Target, a DUF3109 family protein from Emticicia: MNNHKLLILASCAYGYIGKCQCCEKYNLVFNNQLFIFSEDDLRQFRVIFEDEKTIFEAGELCCNGRTMGMRTPMNNFYLMFTPKELEHFRNMLDDTFVMIEVNKVLQY

Starting binder, a nanobody (VHH): QVQLQESGGGLVQAGGSLRLSCAASGRTSSILLMGWFRQAPGKEREFVATVYWDSGRAVYADFVKGRFTLSRDNAKNMVYLQMNSLKPEDTAVYYCGAAVNTDVGGVEVRFAYWGQGTQVTVSS

Modelled complex:
Amino acid sequence: MNNHKLLILASCAYGYIGKCQCCEKYNLVFNNQLFIFSEDDLRQFRVIFEDEKTIFEAGELCCNGRTMGMRTPMNNFYLMFTPKELEHFRNMLDDTFVMIEVNKVLQY
Amino acid sequence: QVQLQESGGGLVQAGGSLRLSCAASGRTSSILLMGWFRQAPGKEREFVATVYWDSGRAVYADFVKGRFTLSRDNAKNMVYLQMNSLKPEDTAVYYCGAAVNTDVGGVEVRFAYWGQGTQVTVSS
Repeated sequence: MNNHKLLILASCAYGYIGKCQCCEKYNLVFNNQLFIFSEDDLRQFRVIFEDEKTIFEAGELCCNGRTMGMRTPMNNFYLMFTPKELEHFRNMLDDTFVMIEVNKVLQY
Repeated sequence: QVQLQESGGGLVQAGGSLRLSCAASGRTSSILLMGWFRQAPGKEREFVATVYWDSGRAVYADFVKGRFTLSRDNAKNMVYLQMNSLKPEDTAVYYCGAAVNTDVGGVEVRFAYWGQGTQVTVSS
């Protein structure tokens, strides 16, 4: 990632979501993960994230207390979170959509 | 279907405090967020803070820097903006807004309802 000028929409201890002002893409950074979304993809991601089948409790699998899983479109690939990590991820995603709406209100 | 009424504005000296209130009435079960925006003469409107109605968790603009605290009282359908350490640059009309979900099955939230505003004037 080059030094794009990001408008930061939300952040937490593990990362942030920002909108690139030059390419109109959204960057979600969380721990060692980077997601790059168009606005449409970000909205779809939120819909998927809120689907009742997406988040599951996996118990003590392999990841030192990362007992919360997120299903991905790849059948053999899961993202794993501690409960605290998932809480921050959820809040960051929620706050991003609040700030998208706030920014629309401010622009008329 | 939602009506909002602000109160608590006024004149205060720099360093002082004010508490703004916003009362919601009507079909208040549809509210997802309530919050505050402000606009000073000759300036663009600014976001101040908003609160999630179900959890009470608040999101603040950066300039707040802990000087303002937003809270809600579900039983009374009220939100409160406690403003401390006020500065002359906080002088503005403060507007209460309520956001509702506009999409079936989606994540779209829109600030659809607004109060008439309350004046806050901070003298140096």

The site is mostly helical. A hydrophobic strip on the target (Val98, Met99, Val102, Val105, Leu106) is bordered by Asn91, Asp94, Asp95 and Glu101, with Arg43 and Arg46 nearby. The nanobody, numbered sequentially, covers the strip with framework residues Phe37, Arg45, Phe47 and Trp114, plus Leu33 of CDR1. Its CDR2 reaches the target's aspartates, and its CDR3 meets Glu101 and the arginines.

All structures and outcomes here come from computation, and none is measured. Each round mutates the parent sequence, the best binder so far, and is compared with it.

Round 1 makes Arg57Ile + Val107Ile + Glu108Gln, and predicted affinity falls sharply. In the parent, Arg57 forms a salt bridge with target Asp95 and a hydrogen bond with Asn91, Val107 rests against target Arg46, and Glu108 pairs with target Arg43. The variant cannot be placed reliably, so its contacts are unknown. Neither isoleucine nor glutamine can form a salt bridge, which may explain the drop.

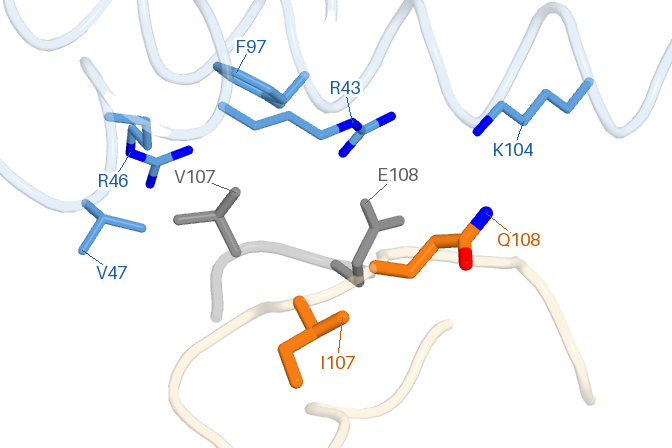
Val107Ile and Glu108Gln laid onto the parent's pose near target Arg43 and Arg46, with old side chains gray, new ones orange and target residues blue. Only one of the repeated predictions is pictured each time, with dashes for its possible hydrogen bonds; the text follows the consensus of the predictions, so the two can differ.

Round 2, Leu33Ala + Tyr52Arg + Glu108Tyr, ranks far worse and yields no dependable binding mode. The parent's Tyr52 hydrogen-bonds to the backbone of target Asp94 and Asp95 and to the Asp95 side chain, and joins Leu33 against target Val98. Arginine suits the local charge but may not reproduce that fit. Alanine also offers Val98 less surface, and Tyr108 lacks the charge that paired with Arg43.

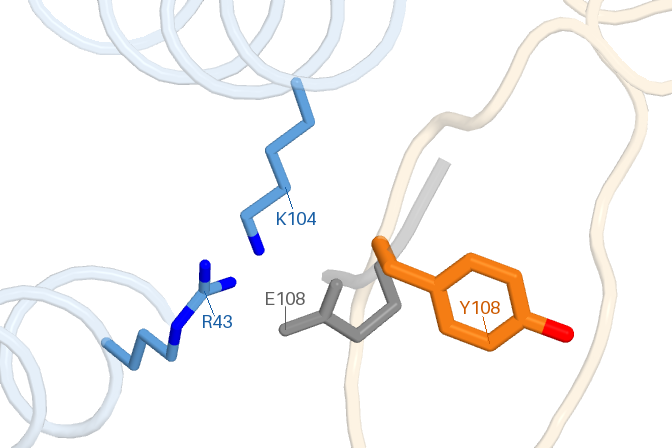
Glu108Tyr laid onto the parent's pose, with target Arg43 and Lys104.

With Leu33Val + Arg57His + Arg110Thr in round 3, predicted affinity is much lower. The parent's Arg110 forms a salt bridge with target Glu101, though it also sits near the like-charged target Lys104. The variant's placement is uncertain, but it gives up both arginines that paired with target acids and shortens the side chain facing Val98.

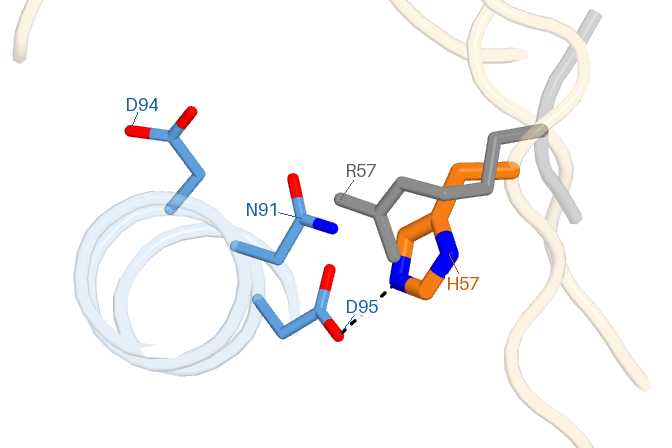
Arg57His with target Asn91, Asp94 and Asp95.

Round 4 combines Arg57His + Val109Glu + Arg110Thr and is predicted to be severely damaging. His57 still touches target Asn91, but a hydrogen bond replaces the salt bridge to Asp95, and Thr110 only grazes target Glu101. Glu109 pairs with target Arg46 at the price of lying against Glu101, a like charge.

Elsewhere, binder Tyr52 trades its bonds to Asp95 for one to Arg46, and Glu108 loses Arg43. Binder Thr50 and Val59 gain contact with Val98, but the rearrangement apparently cannot repay the polar losses.

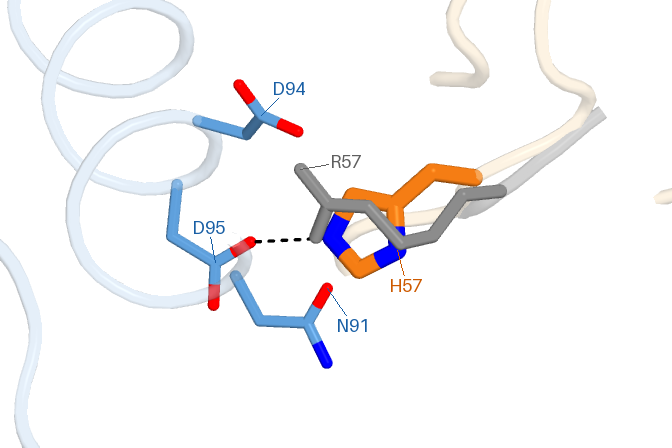
Arg57His with target Asn91, Asp94 and Asp95, the parent laid onto the variant's pose.

In round 5, Tyr52Ile + Arg57Lys + Phe111Trp lowers predicted affinity steeply. Lys57 keeps the salt bridge to target Asp95 and bonds to the backbone of Asn91. Trp111 lies against target Glu101 and Val105 as phenylalanine did, though its hydrogen bond goes to the Glu101 backbone, where Phe111 bonded through its own backbone.

Ile52 retains contact with Val98 but none of tyrosine's hydrogen bonds, and binder Arg45 and Arg110 lose packing against target Leu106 and Glu101, respectively. Positive charge at position 57 is not enough to rescue this combination.

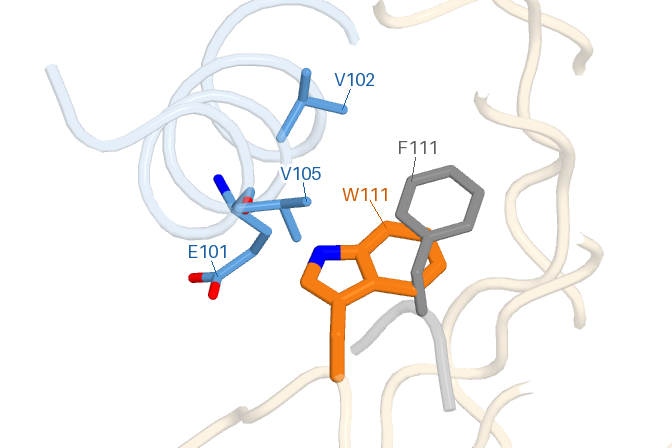
Phe111Trp with target Glu101, Val102 and Val105.

Round 6 introduces Thr50Val + Tyr52Asp + Glu108Thr, and the design ranks far worse. Val50 meets target Val98 more fully than threonine did, and binder Val59 and Phe111 add hydrophobic contacts. However, neither Asp52 nor Thr108 holds onto the target, and the hydrogen bonds from binder Arg57 to Asn91 and from Phe111 to Glu101 disappear. A short acid is plausibly a poor neighbor for the target's two aspartates, and the extra packing does not appear to compensate.

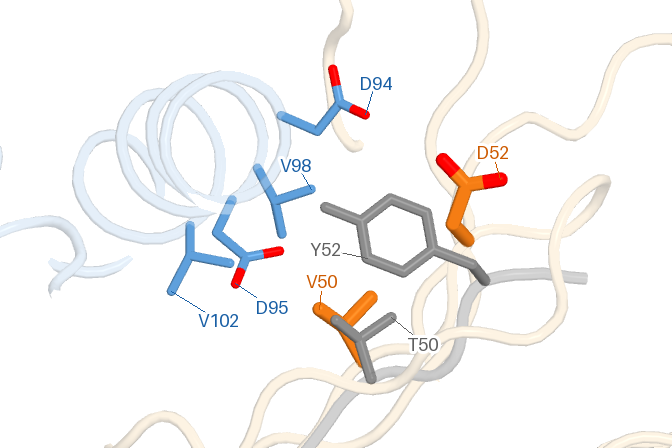
Tyr52Asp and Thr50Val with target Asp94, Asp95, Val98 and Val102.

Predicted affinity after round 7, Tyr52Asp + Arg57Leu + Arg110Ser, is far lower. No trustworthy complex emerges. The mutations remove the binder side chains that bonded to target Asn91, Asp94, Asp95 and Glu101, and add negative charge facing an acidic surface, so poor electrostatic matching is a likely cause.

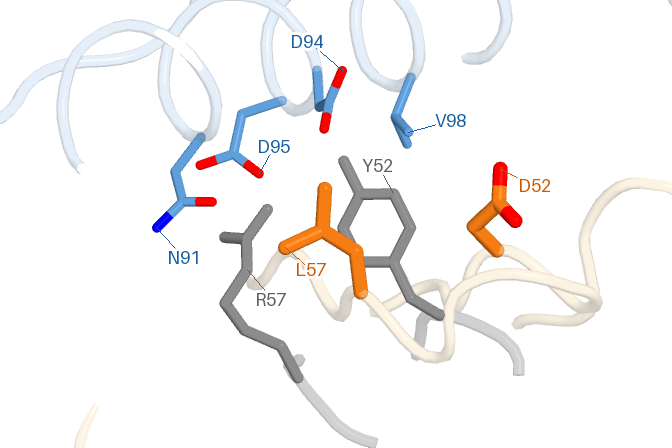
Tyr52Asp and Arg57Leu with target Asn91, Asp94, Asp95 and Val98.

Round 8 tries Arg57Gln + Val107Phe + Phe111Thr, and predicted affinity falls a long way. The binder's position is unresolved, leaving only inference. Glutamine cannot supply the charge that met target Asp95, threonine is small for the space Phe111 filled against target Glu101 and Val105, and Phe107 brings more bulk toward target Arg46.

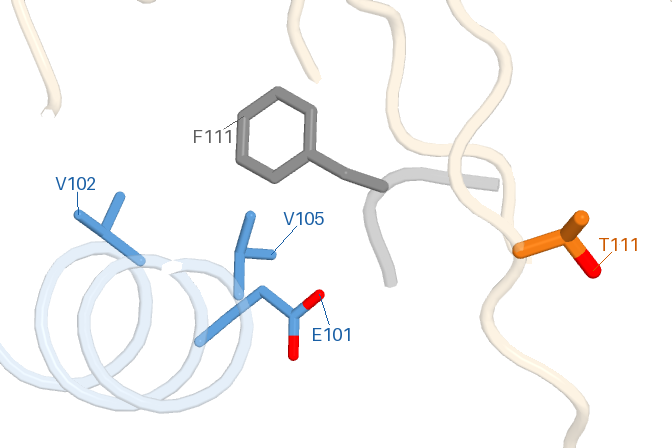
Phe111Thr laid onto the parent's pose, with target Glu101, Val102 and Val105.

Arg57His + Arg110Asp + Phe111Leu, in round 9, is predicted to be very damaging, and the variant has no reliable docking geometry. In the parent's arrangement, Asp110 would turn an attraction to target Glu101 into a repulsion, while Leu111 would remove the ring beside it. Histidine, mostly neutral, is also a doubtful partner for target Asp95.

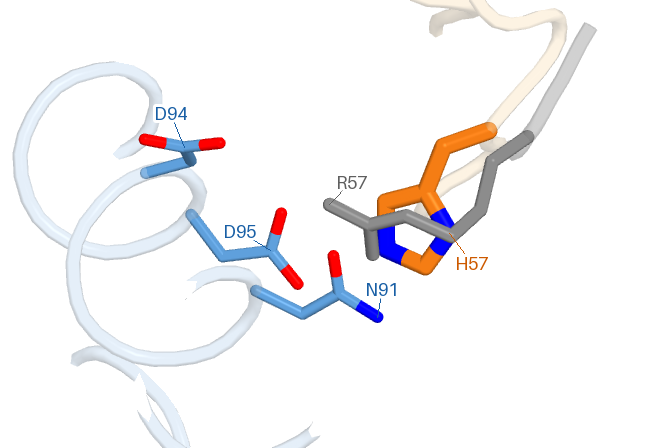
Arg57His laid onto the parent's pose, with target Asn91, Asp94 and Asp95.

Round 10 makes Val107Thr + Glu108Arg + Val109Leu, and predicted affinity rises. Position 107 exchanges its contact with target Arg46 for a backbone hydrogen bond to Arg43. Arg108 gives up glutamate's pairing with Arg43, lies alongside that residue despite their like charges, and forms a salt bridge with target Asp40. Leu109 reaches target Val98, whereas valine only brushed Glu101.

Any of these could contribute, and the CDR2 contacts are undisturbed. All three mutations are carried into the new parent sequence.

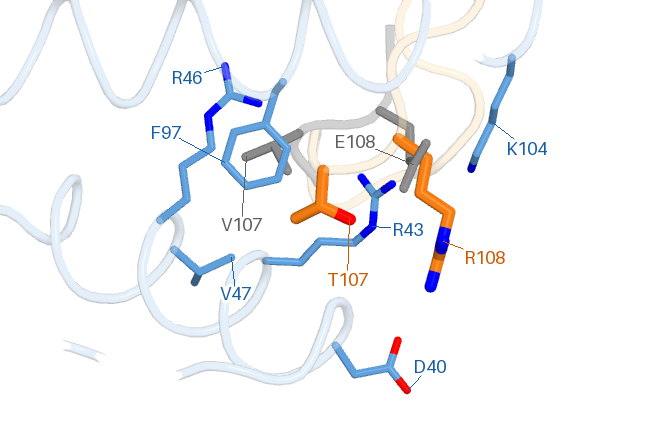
Glu108Arg and Val107Thr with target Asp40, Arg43 and Arg46.

In round 11, Gly106Tyr + Arg108Gln + Leu109Tyr leaves predicted affinity about the same. Tyr106 only skims target Arg46 and Phe97, where glycine made no lasting contact. Gln108 stays against Arg43, shedding both the Asp40 salt bridge and the like-charge clash. Tyr109 spreads across target Phe97, Val98 and Glu101. Gains and losses may cancel, and the Asp40 bridge seems dispensable in this setting. The parent is unchanged.

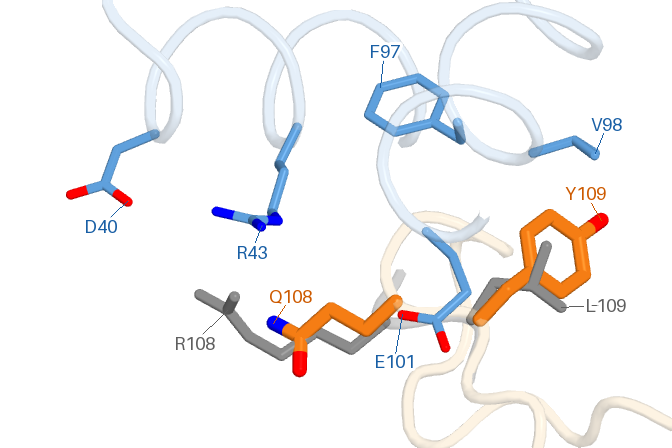
Leu109Tyr and Arg108Gln with target Asp40, Arg43, Phe97, Val98 and Glu101.

Round 12, Tyr52Asn + Thr107Ser + Arg108Tyr, ranks worse. Ser107 preserves the backbone bond to target Arg43, and Tyr108 rests on that arginine without pairing with Asp40. Asn52 has no persistent contact, leaving tyrosine's bonds to target Asp94 and Asp95 unmade, although binder Thr50 moves against Val98. Since round 11 tolerates losing the Asp40 bridge, position 52 is the likelier cause.

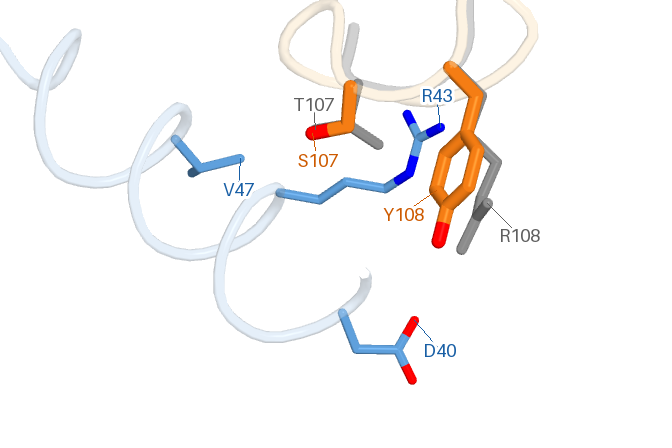
Arg108Tyr and Thr107Ser with target Asp40, Arg43 and Val47.

With Leu33Phe + Tyr52Arg + Phe111Leu in round 13, predicted affinity is much lower, and the complex is too uncertain to read contacts from. Both residues flanking target Val98 change shape, and the ring against target Glu101 and Val105 is gone. As in round 2, an arginine near the aspartates does not rescue a variant lacking Tyr52.

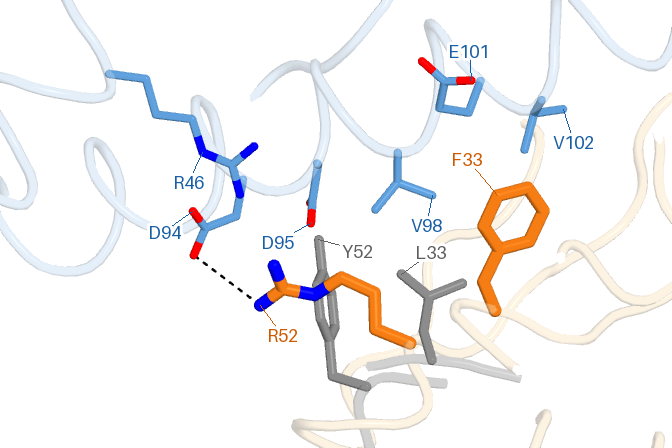
Tyr52Arg and Leu33Phe with target Asp94, Asp95 and Val98.

Round 14 brings Leu33His + Thr107Lys + Phe111Asn, which is predicted to be highly damaging. The binder finds no convincing placement, even with Tyr52 and Arg57 intact. In the parent's geometry, polar side chains would face target Val98 and Val105, and Lys107 would approach target Arg43 and Arg46. Each is a plausible mismatch.

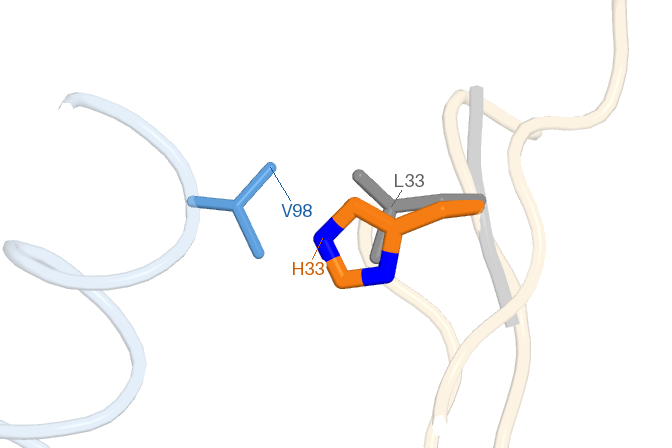
Leu33His laid onto the parent's pose, with target Val98.

For round 15, Leu32Tyr + Gly105Asp + Leu109Met, predicted affinity is higher. Met109 extends leucine's contact with target Val98 to Phe97 and Glu101. Asp105 touches target Val47, where glycine had no stable partner, and binder Thr107 now lies against Arg43 and Arg46. Tyr52 loses its packing against Asp94 but keeps its hydrogen bonds.

A broader CDR3 footprint may explain the gain, although Tyr109 covers the same residues in round 11 without a net benefit. Position 32 stays off the target, so contacts say nothing about its role. All three mutations join the parent sequence.

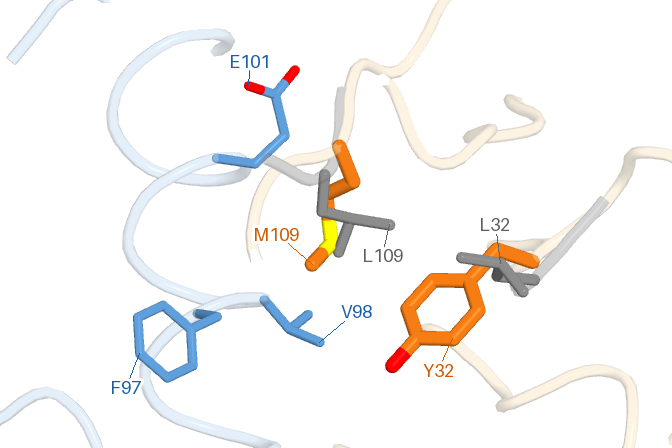
Leu109Met and Leu32Tyr with target Phe97, Val98 and Glu101.

Round 16 makes Tyr52Phe + Thr107Asn + Phe111Tyr, and predicted affinity falls sharply. No pose can be assigned with confidence. Phe52 lacks the hydroxyl available for bonding to target Asp94 and Asp95, Tyr111 adds one near the hydrophobic strip, and Asn107 alters the residue against Arg43 and Arg46. The missing hydroxyl is a reasonable suspect, but it is not tested alone.

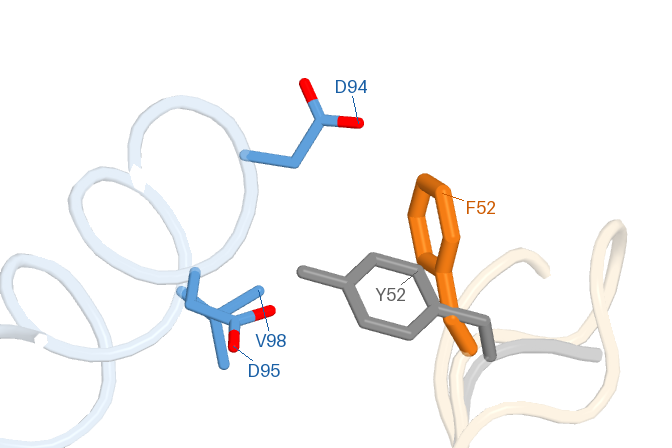
Tyr52Phe laid onto the parent's pose, with target Asp94, Asp95 and Val98.

The best design comes from round 15 and ranks far better than the start, with a confidently modelled interface. It carries Leu32Tyr + Gly105Asp + Val107Thr + Glu108Arg + Val109Met.

Final sequence: QVQLQESGGGLVQAGGSLRLSCAASGRTSSIYLMGWFRQAPGKEREFVATVYWDSGRAVYADFVKGRFTLSRDNAKNMVYLQMNSLKPEDTAVYYCGAAVNTDVDGTRMRFAYWGQGTQVTVSS

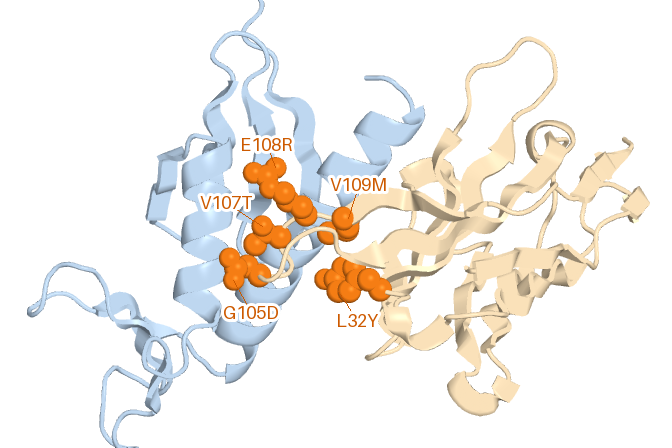
The whole final complex, with the target pale blue, the binder pale orange and side chains that differ from the start as orange spheres.

The predictions favor a binder that keeps the target's hydrophobic strip covered, with Leu33 against Val98, Phe111 against Glu101 and Val105, and the untested framework residues Phe37, Arg45, Phe47 and Trp114 in place. At the target's Asn91, Asp94 and Asp95, they favor a hydrogen-bonding aromatic at binder position 52 and a long cation at 57, specifically tyrosine and arginine. Every variant altering position 33, 52, 57 or 111 ranks worse, though always with other mutations present.

The room for predicted improvement lies mainly in CDR3 positions 105 to 109. The best design has Asp105 against target Val47, a small polar residue at 107 whose backbone bonds to Arg43, a long side chain at 108 lying along Arg43, and a flexible hydrophobe at 109 spanning Phe97, Val98 and Glu101. Salt bridges from binder Arg108 and Arg110 do not show in the final model, so the case for those charges is weaker. The predictions argue against acidic binder residues facing the target's Asp94, Asp95 or Glu101, small or polar replacements over the strip, and trading the CDR2 hydrogen bonds for extra hydrophobic contact.